The starting design was a 124-residue nanobody (VHH) modelled against the tail terminator from Nocardia, where it sat across a helix and the loop that follows it. All structures and outcomes described here were predicted computationally, and none was tested by experiment.

Target sequence: MSEPISFADIEIALANHLTTELAARNVLVPVVIAVPSTRPKRFVRLVRVGGSTSNLVTDRPRIVAECWDSIGAGAADLARIVRALIRATAPGYIGPVWVNKVIDLGIAFIPDPDTNTPRYLVSAELHVRGEELT

Starting nanobody: EVQLLESGGGEVQPGGSLRLSCAASGFTISNSNMSWYRQAPGKQREWVSTITSDGRTSYAESVKGRFTISRDNAKNTLYLQMSSLRAEDTAVYYCARLPILLTPDDIFGVELVWGQGTLVTVKP

Structure prediction before any mutation:
Amino acid sequence: MSEPISFADIEIALANHLTTELAARNVLVPVVIAVPSTRPKRFVRLVRVGGSTSNLVTDRPRIVAECWDSIGAGAADLARIVRALIRATAPGYIGPVWVNKVIDLGIAFIPDPDTNTPRYLVSAELHVRGEELT
Amino acid sequence: EVQLLESGGGEVQPGGSLRLSCAASGFTISNSNMSWYRQAPGKQREWVSTITSDGRTSYAESVKGRFTISRDNAKNTLYLQMSSLRAEDTAVYYCARLPILLTPDDIFGVELVWGQGTLVTVKP
Repeated sequence: MSEPISFADIEIALANHLTTELAARNVLVPVVIAVPSTRPKRFVRLVRVGGSTSNLVTDRPRIVAECWDSIGAGAADLARIVRALIRATAPGYIGPVWVNKVIDLGIAFIPDPDTNTPRYLVSAELHVRGEELT
Repeated sequence: EVQLLESGGGEVQPGGSLRLSCAASGFTISNSNMSWYRQAPGKQREWVSTITSDGRTSYAESVKGRFTISRDNAKNTLYLQMSSLRAEDTAVYYCARLPILLTPDDIFGVELVWGQGTLVTVKP
């Protein structure tokens, strides 16, 4: 009899992964799941914007990484790094999550409509495997 | 108040060993991603090592096999065990709490926190 399967929160796993990989590259920006009330000049926000469970043991979350900076070139530079780091998660573990494949869905420049702050949105679909409950 | 305080630096001969400590207060290191950095005179700060909240470790290529990052959650203290030290390891070593916000209510966790630094000198 197989054990029940669960999916770890991909946003948390990816946030921790990006924080450590950016830190290793001296890019010391906050990685957040919600926009902080007091905004840093430069940060990455992760949002799950969709995805579907393809079967009992796999999930295909669609993630947007919003790369914010007060300067457009700074946001673009951050987005290039973040895109590369997300692509490099497959195949492999990010924390407890096995990432089988990453589909790169591109980068778009979309300034924040309320503040006009520069932002580049990195979109990807990650194919991840659940873990047995114990 | 969130604080980090490094200690354990000093002078050592090439090939020697030192253990650096970083005492944390105002937060729990087991819930954080913690790093060591170093800065030699006249150079940019360089990443040395990271330990994640779930205990995964990583190292800069220049220190792999010689340095070990660890923590003691009961003492709320981060460590860097340094061995086979070389002249190029001479630097001020800093510990850091990496900035991250995993829930909407955790607004105090986004700050990057640095210690004061501890000097390691490897004599030529």

Residues are numbered sequentially along each chain, not by an antibody scheme. The binder's CDR3 laid L98, I100 and L102 against the target helix and P99, L101 and P104 along the loop. Binder N33 in CDR1 and T50 in CDR2 also met the helix, as did framework W47, while binder Y37, L112 and W114 gathered around target L28. Each candidate was compared with the parent sequence, the best design at that point.

The mutation L101F replaced a leucine that packed against target V32 and made backbone hydrogen bonds with target V31 and I33. Predicted binding was reduced. The phenylalanine touched target I12, A15, V31, V32 and I33, but the backbone bonds disappeared and neighboring binder residues lost helix contacts. The ring probably gained its packing at the expense of backbone pairing.

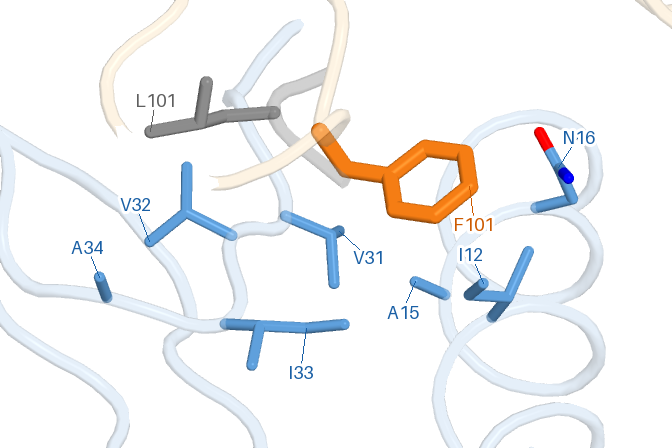
L101F near target I12, A15 and V31 to A34, with the old side chain gray, the new one orange and target residues blue. Each close-up shows one of several predicted models, with close polar atoms joined by dashes; the text follows the consensus of the predictions, so the two can differ.

L98Y put a tyrosine where leucine had rested on target T19 and A23. The result was a large predicted loss. The binder could not be placed reliably, perhaps because the ring was too bulky for the space against the helix.

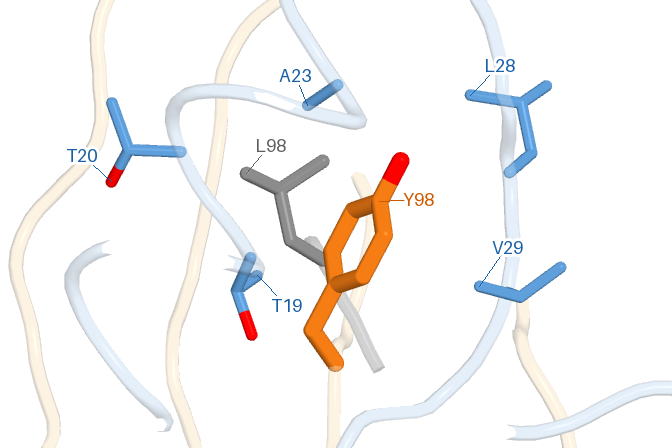
L98Y with target T19, T20, A23, L28 and V29.

P99I exchanged the proline lying against target P30 for isoleucine. The calculation disfavored it. The binder adopted a different pose, in which I99 had no consistent partner, suggesting that proline's rigidity helped to shape CDR3.

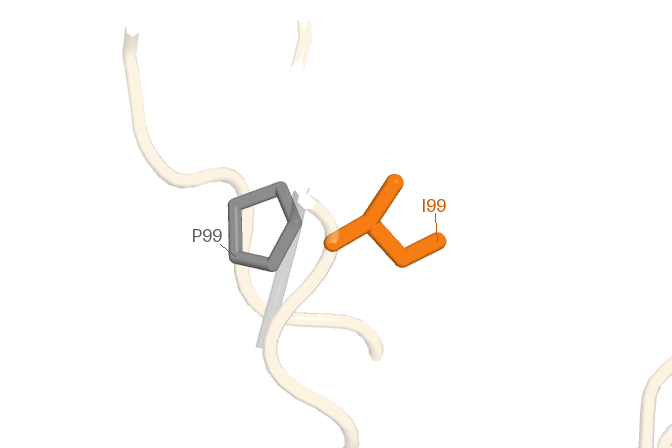
P99I, with the parent binder superposed on the new pose.

In L98M, methionine replaced the leucine contacting target T19 and A23. This candidate was a much poorer predicted binder, with no dependable pose. Hydrophobicity alone seemed insufficient here, and leucine's compact, branched shape probably mattered.

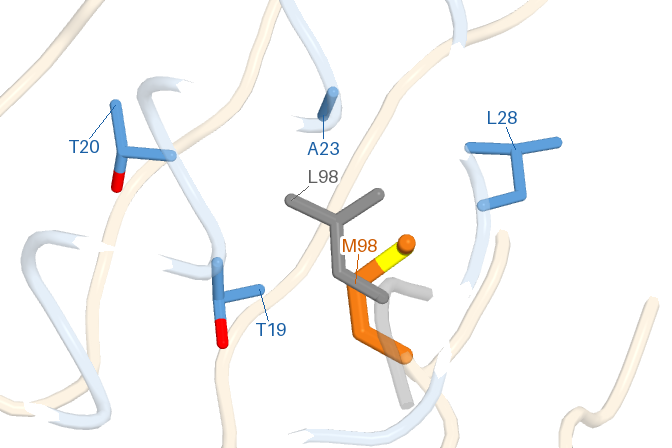
L98M with target T19, T20, A23 and L28.

L102V shortened the CDR3 side chain that touched target I12. Predicted binding improved, and the candidate became the parent sequence. V102 itself kept no regular contact, but the pose shifted. Backbone-mediated hydrogen bonds appeared from binder W47 to target N26 and from binder L101 to target N16, and binder P99 reached target T19. Binder N33 and R45 lost their hydrogen bonds, and T50 left target T20. This exchange did not clearly explain the gain, although the smaller residue may have let CDR3 settle differently.

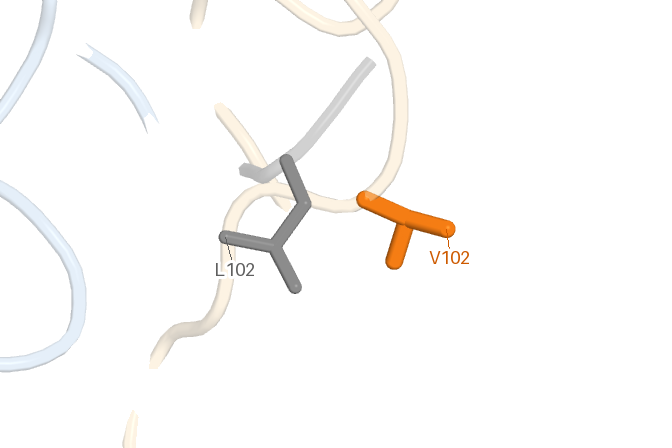
L102V, with the preceding binder superposed on the new pose.

On the L102V background, F108P substituted proline for a CDR3 phenylalanine resting on target P36. It was strongly disfavored by the calculation, and the binder's position became uncertain. Proline restricts the backbone and lacks an amide hydrogen, so it may have distorted the loop.

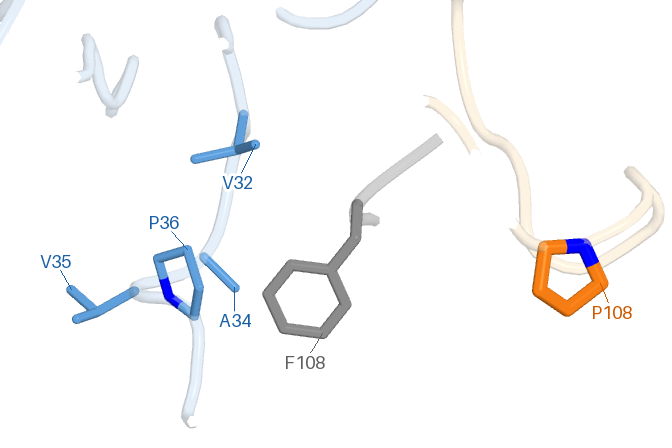
F108P superposed on the parent pose, with target V32, A34, V35 and P36.

L101H altered a leucine that now touched target I12 and bonded through its backbone to target N16. Predicted binding fell sharply, and no reliable complex emerged. Together with L101F, this suggested that the position suited an aliphatic side chain better than a flat ring.

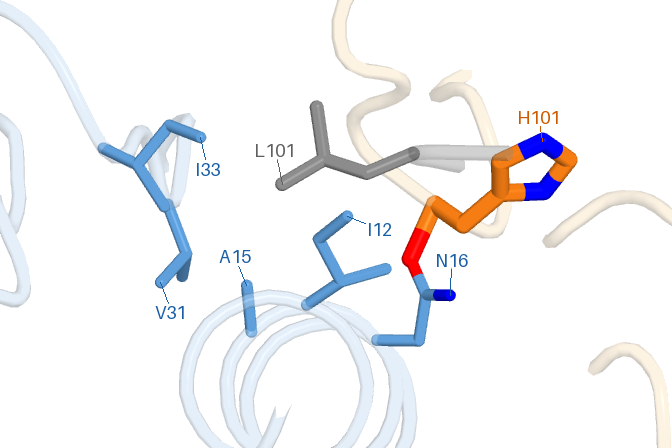
L101H with target I12, A15, N16, V31 and I33.

N33D introduced a negative charge at the CDR1 asparagine lying against target T20. A large predicted loss followed, leaving the pose unresolved. Aspartate is similar in size, but its side chain cannot donate a hydrogen bond and is costly to bury, and either property could have been responsible.

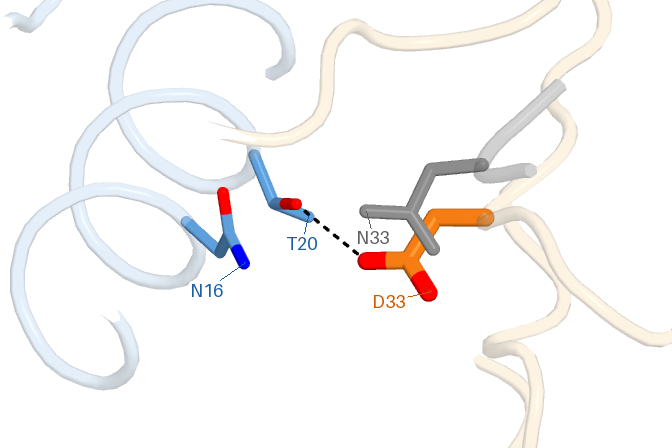
N33D with target N16 and T20.

I100T placed a smaller, polar residue where isoleucine met target N16. Predicted binding was essentially unchanged, and the mutation was not carried forward. T100 packed against target T19 and hydrogen-bonded to it. Binder N33 regained its bond to target N16 while binder L101 lost its own, and binder T50 and L98 added helix contacts. These changes apparently balanced out.

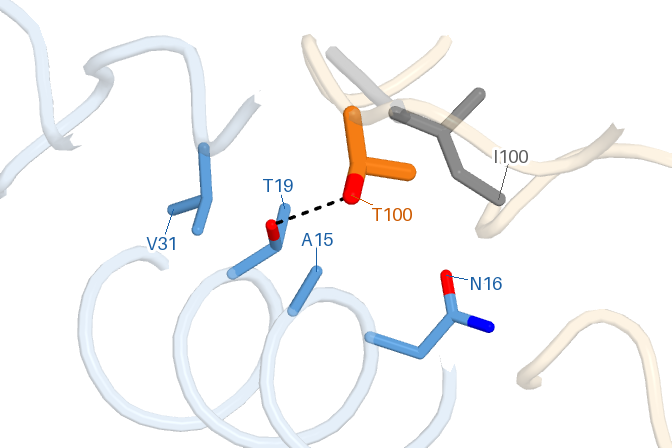
I100T with target A15, N16, T19 and V31, the parent binder superposed on the new pose.

I107L moved the branch point of a CDR3 side chain contacting target I33 and A34. The candidate was a far poorer predicted binder and could not be positioned with confidence. The contacts offered no explanation for so large an effect from a conservative change.

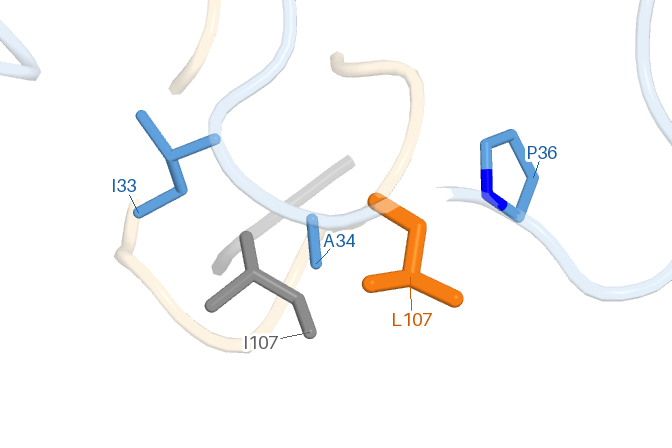
I107L with target I33, A34 and P36.

T103Y enlarged a CDR3 threonine that only grazed target I12. Predicted binding was greatly reduced. The tyrosine found no lasting contact with the target, so the cost may have lain in the conformation of the loop.

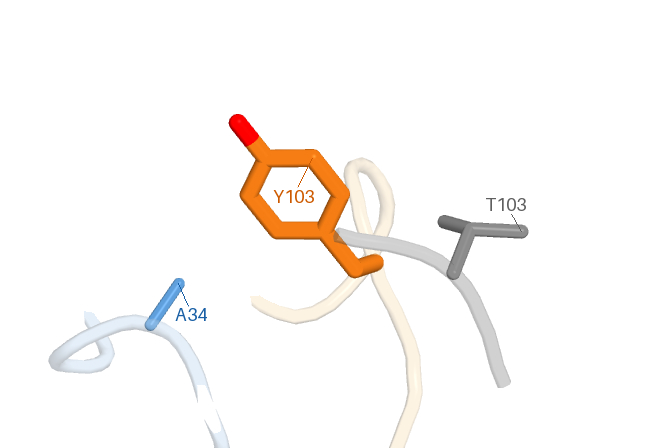
T103Y with target A34, the parent binder superposed on the new pose.

I107R brought a long, positively charged side chain to the position beside target I33 and A34. The calculation disfavored it heavily and gave no trustworthy pose. Either the length or the charge of arginine may have been unsuitable.

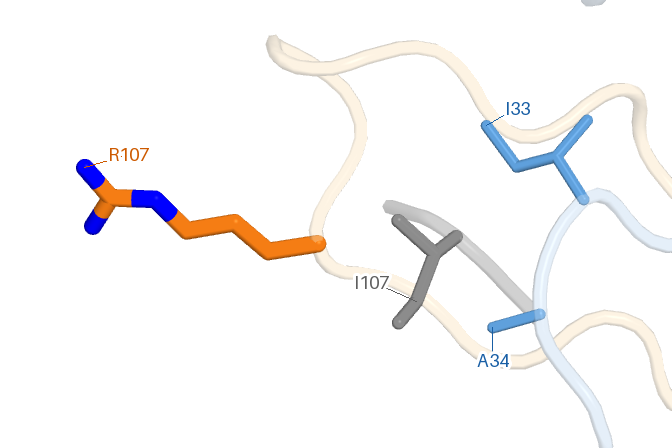
I107R superposed on the parent pose, with target I33 and A34.

L98N replaced the leucine, now lying on target T20 and A23, with a polar amide. This produced a large predicted loss and an ill-defined complex. With tyrosine and methionine also disfavored, the helix face appeared to need both the shape and the nonpolar surface of leucine.

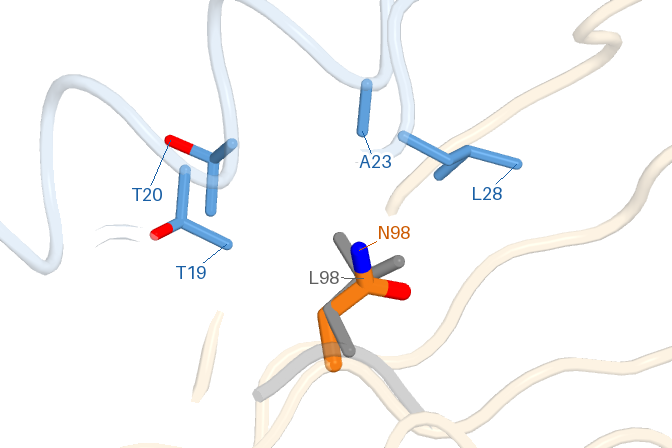
L98N superposed on the parent pose, with target T19, T20, A23 and L28.

I107D put a short, acidic residue in place of the isoleucine touching target I33 and A34. It gave a predicted gain and joined L102V in the parent sequence. In a shifted pose, D107 hydrogen-bonded to both the backbone and the side chain of target S37. Binder N33 and R45 recovered their bonds to target N16 and N26, and binder L98 again reached target T19. In exchange, binder P99, L101 and P104 gave up contacts with the helix. A carboxylate readily accepts hydrogen bonds from a serine hydroxyl and a backbone amide, so it probably supplied an anchor that isoleucine, leucine and arginine could not.

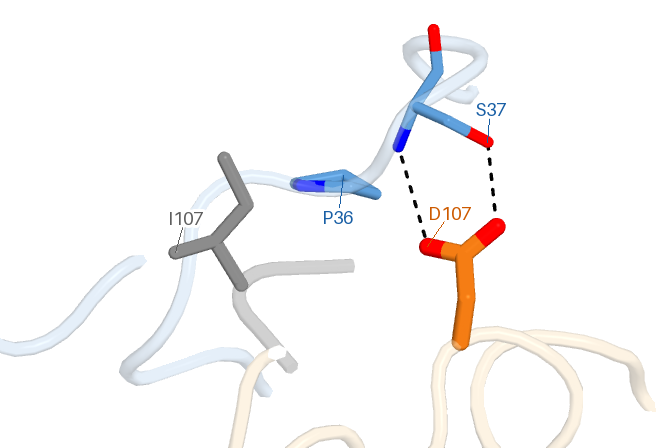
I107D with target P36 and S37, the preceding binder superposed on the new pose.

F108P was then made in the parent sequence containing D107, where F108 had no persistent contact with the target. Predicted binding was again much reduced. The proline also stayed out of regular contact, and binder N33 and L98 lost their packing on target T20. A penalty in both backgrounds pointed to a role for F108 in supporting the CDR3 conformation.

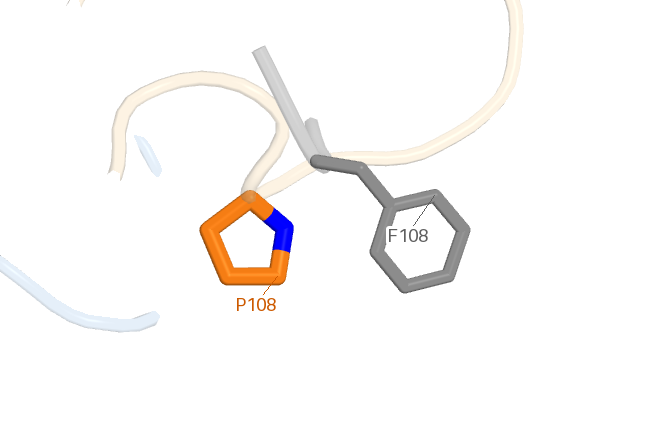
F108P in the binder carrying V102 and D107.

V110R exchanged a small CDR3 side chain resting on target P30 for arginine. The predicted loss was large. R110 merely brushed target P36 and S37. Although binder L101 and V102 gained packing, binder N33 lost its bond to target N16, P99 its backbone pairing with target V31, and I100 its contact with target A15. Arginine probably could not fit where valine had, and so disturbed the neighboring interface.

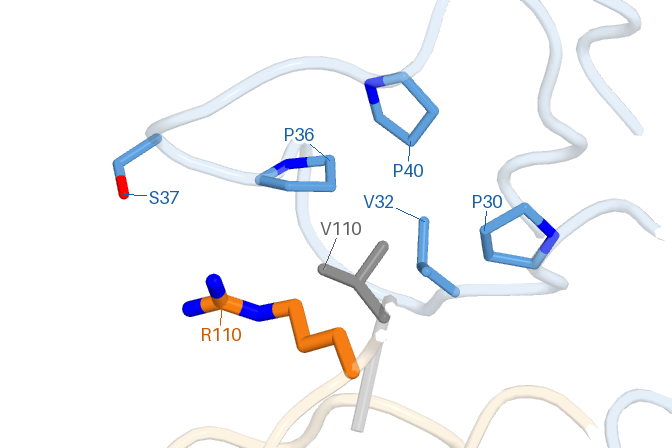
V110R with target P30, V32, P36, S37 and P40.

The best design overall carried L102V and I107D. It was a far better predicted binder than the starting design, and its interface was modelled with confidence.

Final nanobody: EVQLLESGGGEVQPGGSLRLSCAASGFTISNSNMSWYRQAPGKQREWVSTITSDGRTSYAESVKGRFTISRDNAKNTLYLQMSSLRAEDTAVYYCARLPILVTPDDDFGVELVWGQGTLVTVKP

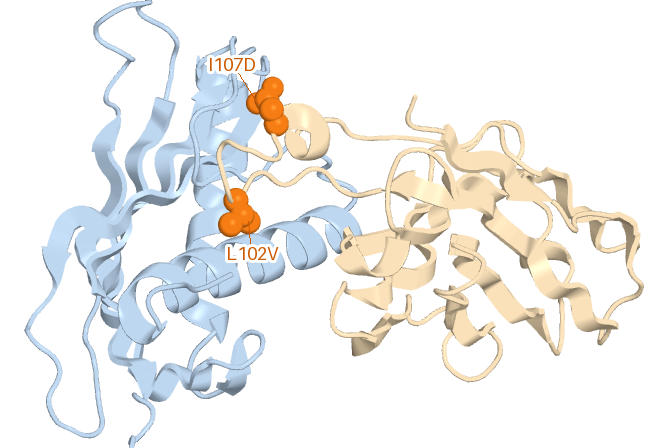
The final complex, with the target pale blue, the binder pale orange and the side chains from L102V and I107D as orange spheres.

The predictions favored a binder that covered the target helix with compact side chains and paired its backbone with the following loop. On the helix, this meant leucine at binder position 98 against target T19, T20 and A23, a neutral asparagine at 33 bonding to target N16, and valine rather than leucine at 102, near target I12 and I33. Position 100 accepted either isoleucine or threonine. Along the loop, binder P99 and L101 supplied backbone bonds to the target stretch from V31 to I33, valine at 110 covered target P30, and aspartate at 107 engaged target S37. Binder Y37, L112 and W114 enclosed target L28, and W47 lay on target A23 and A24, though none of these was varied. The calculation disfavored aromatic rings at binder positions 98, 101 and 103, methionine or asparagine at 98, a negative charge at 33, leucine or arginine at 107, and arginine at 110. It also disfavored changes likely to reshape CDR3, whether by removing the proline at 99 or introducing one at 108.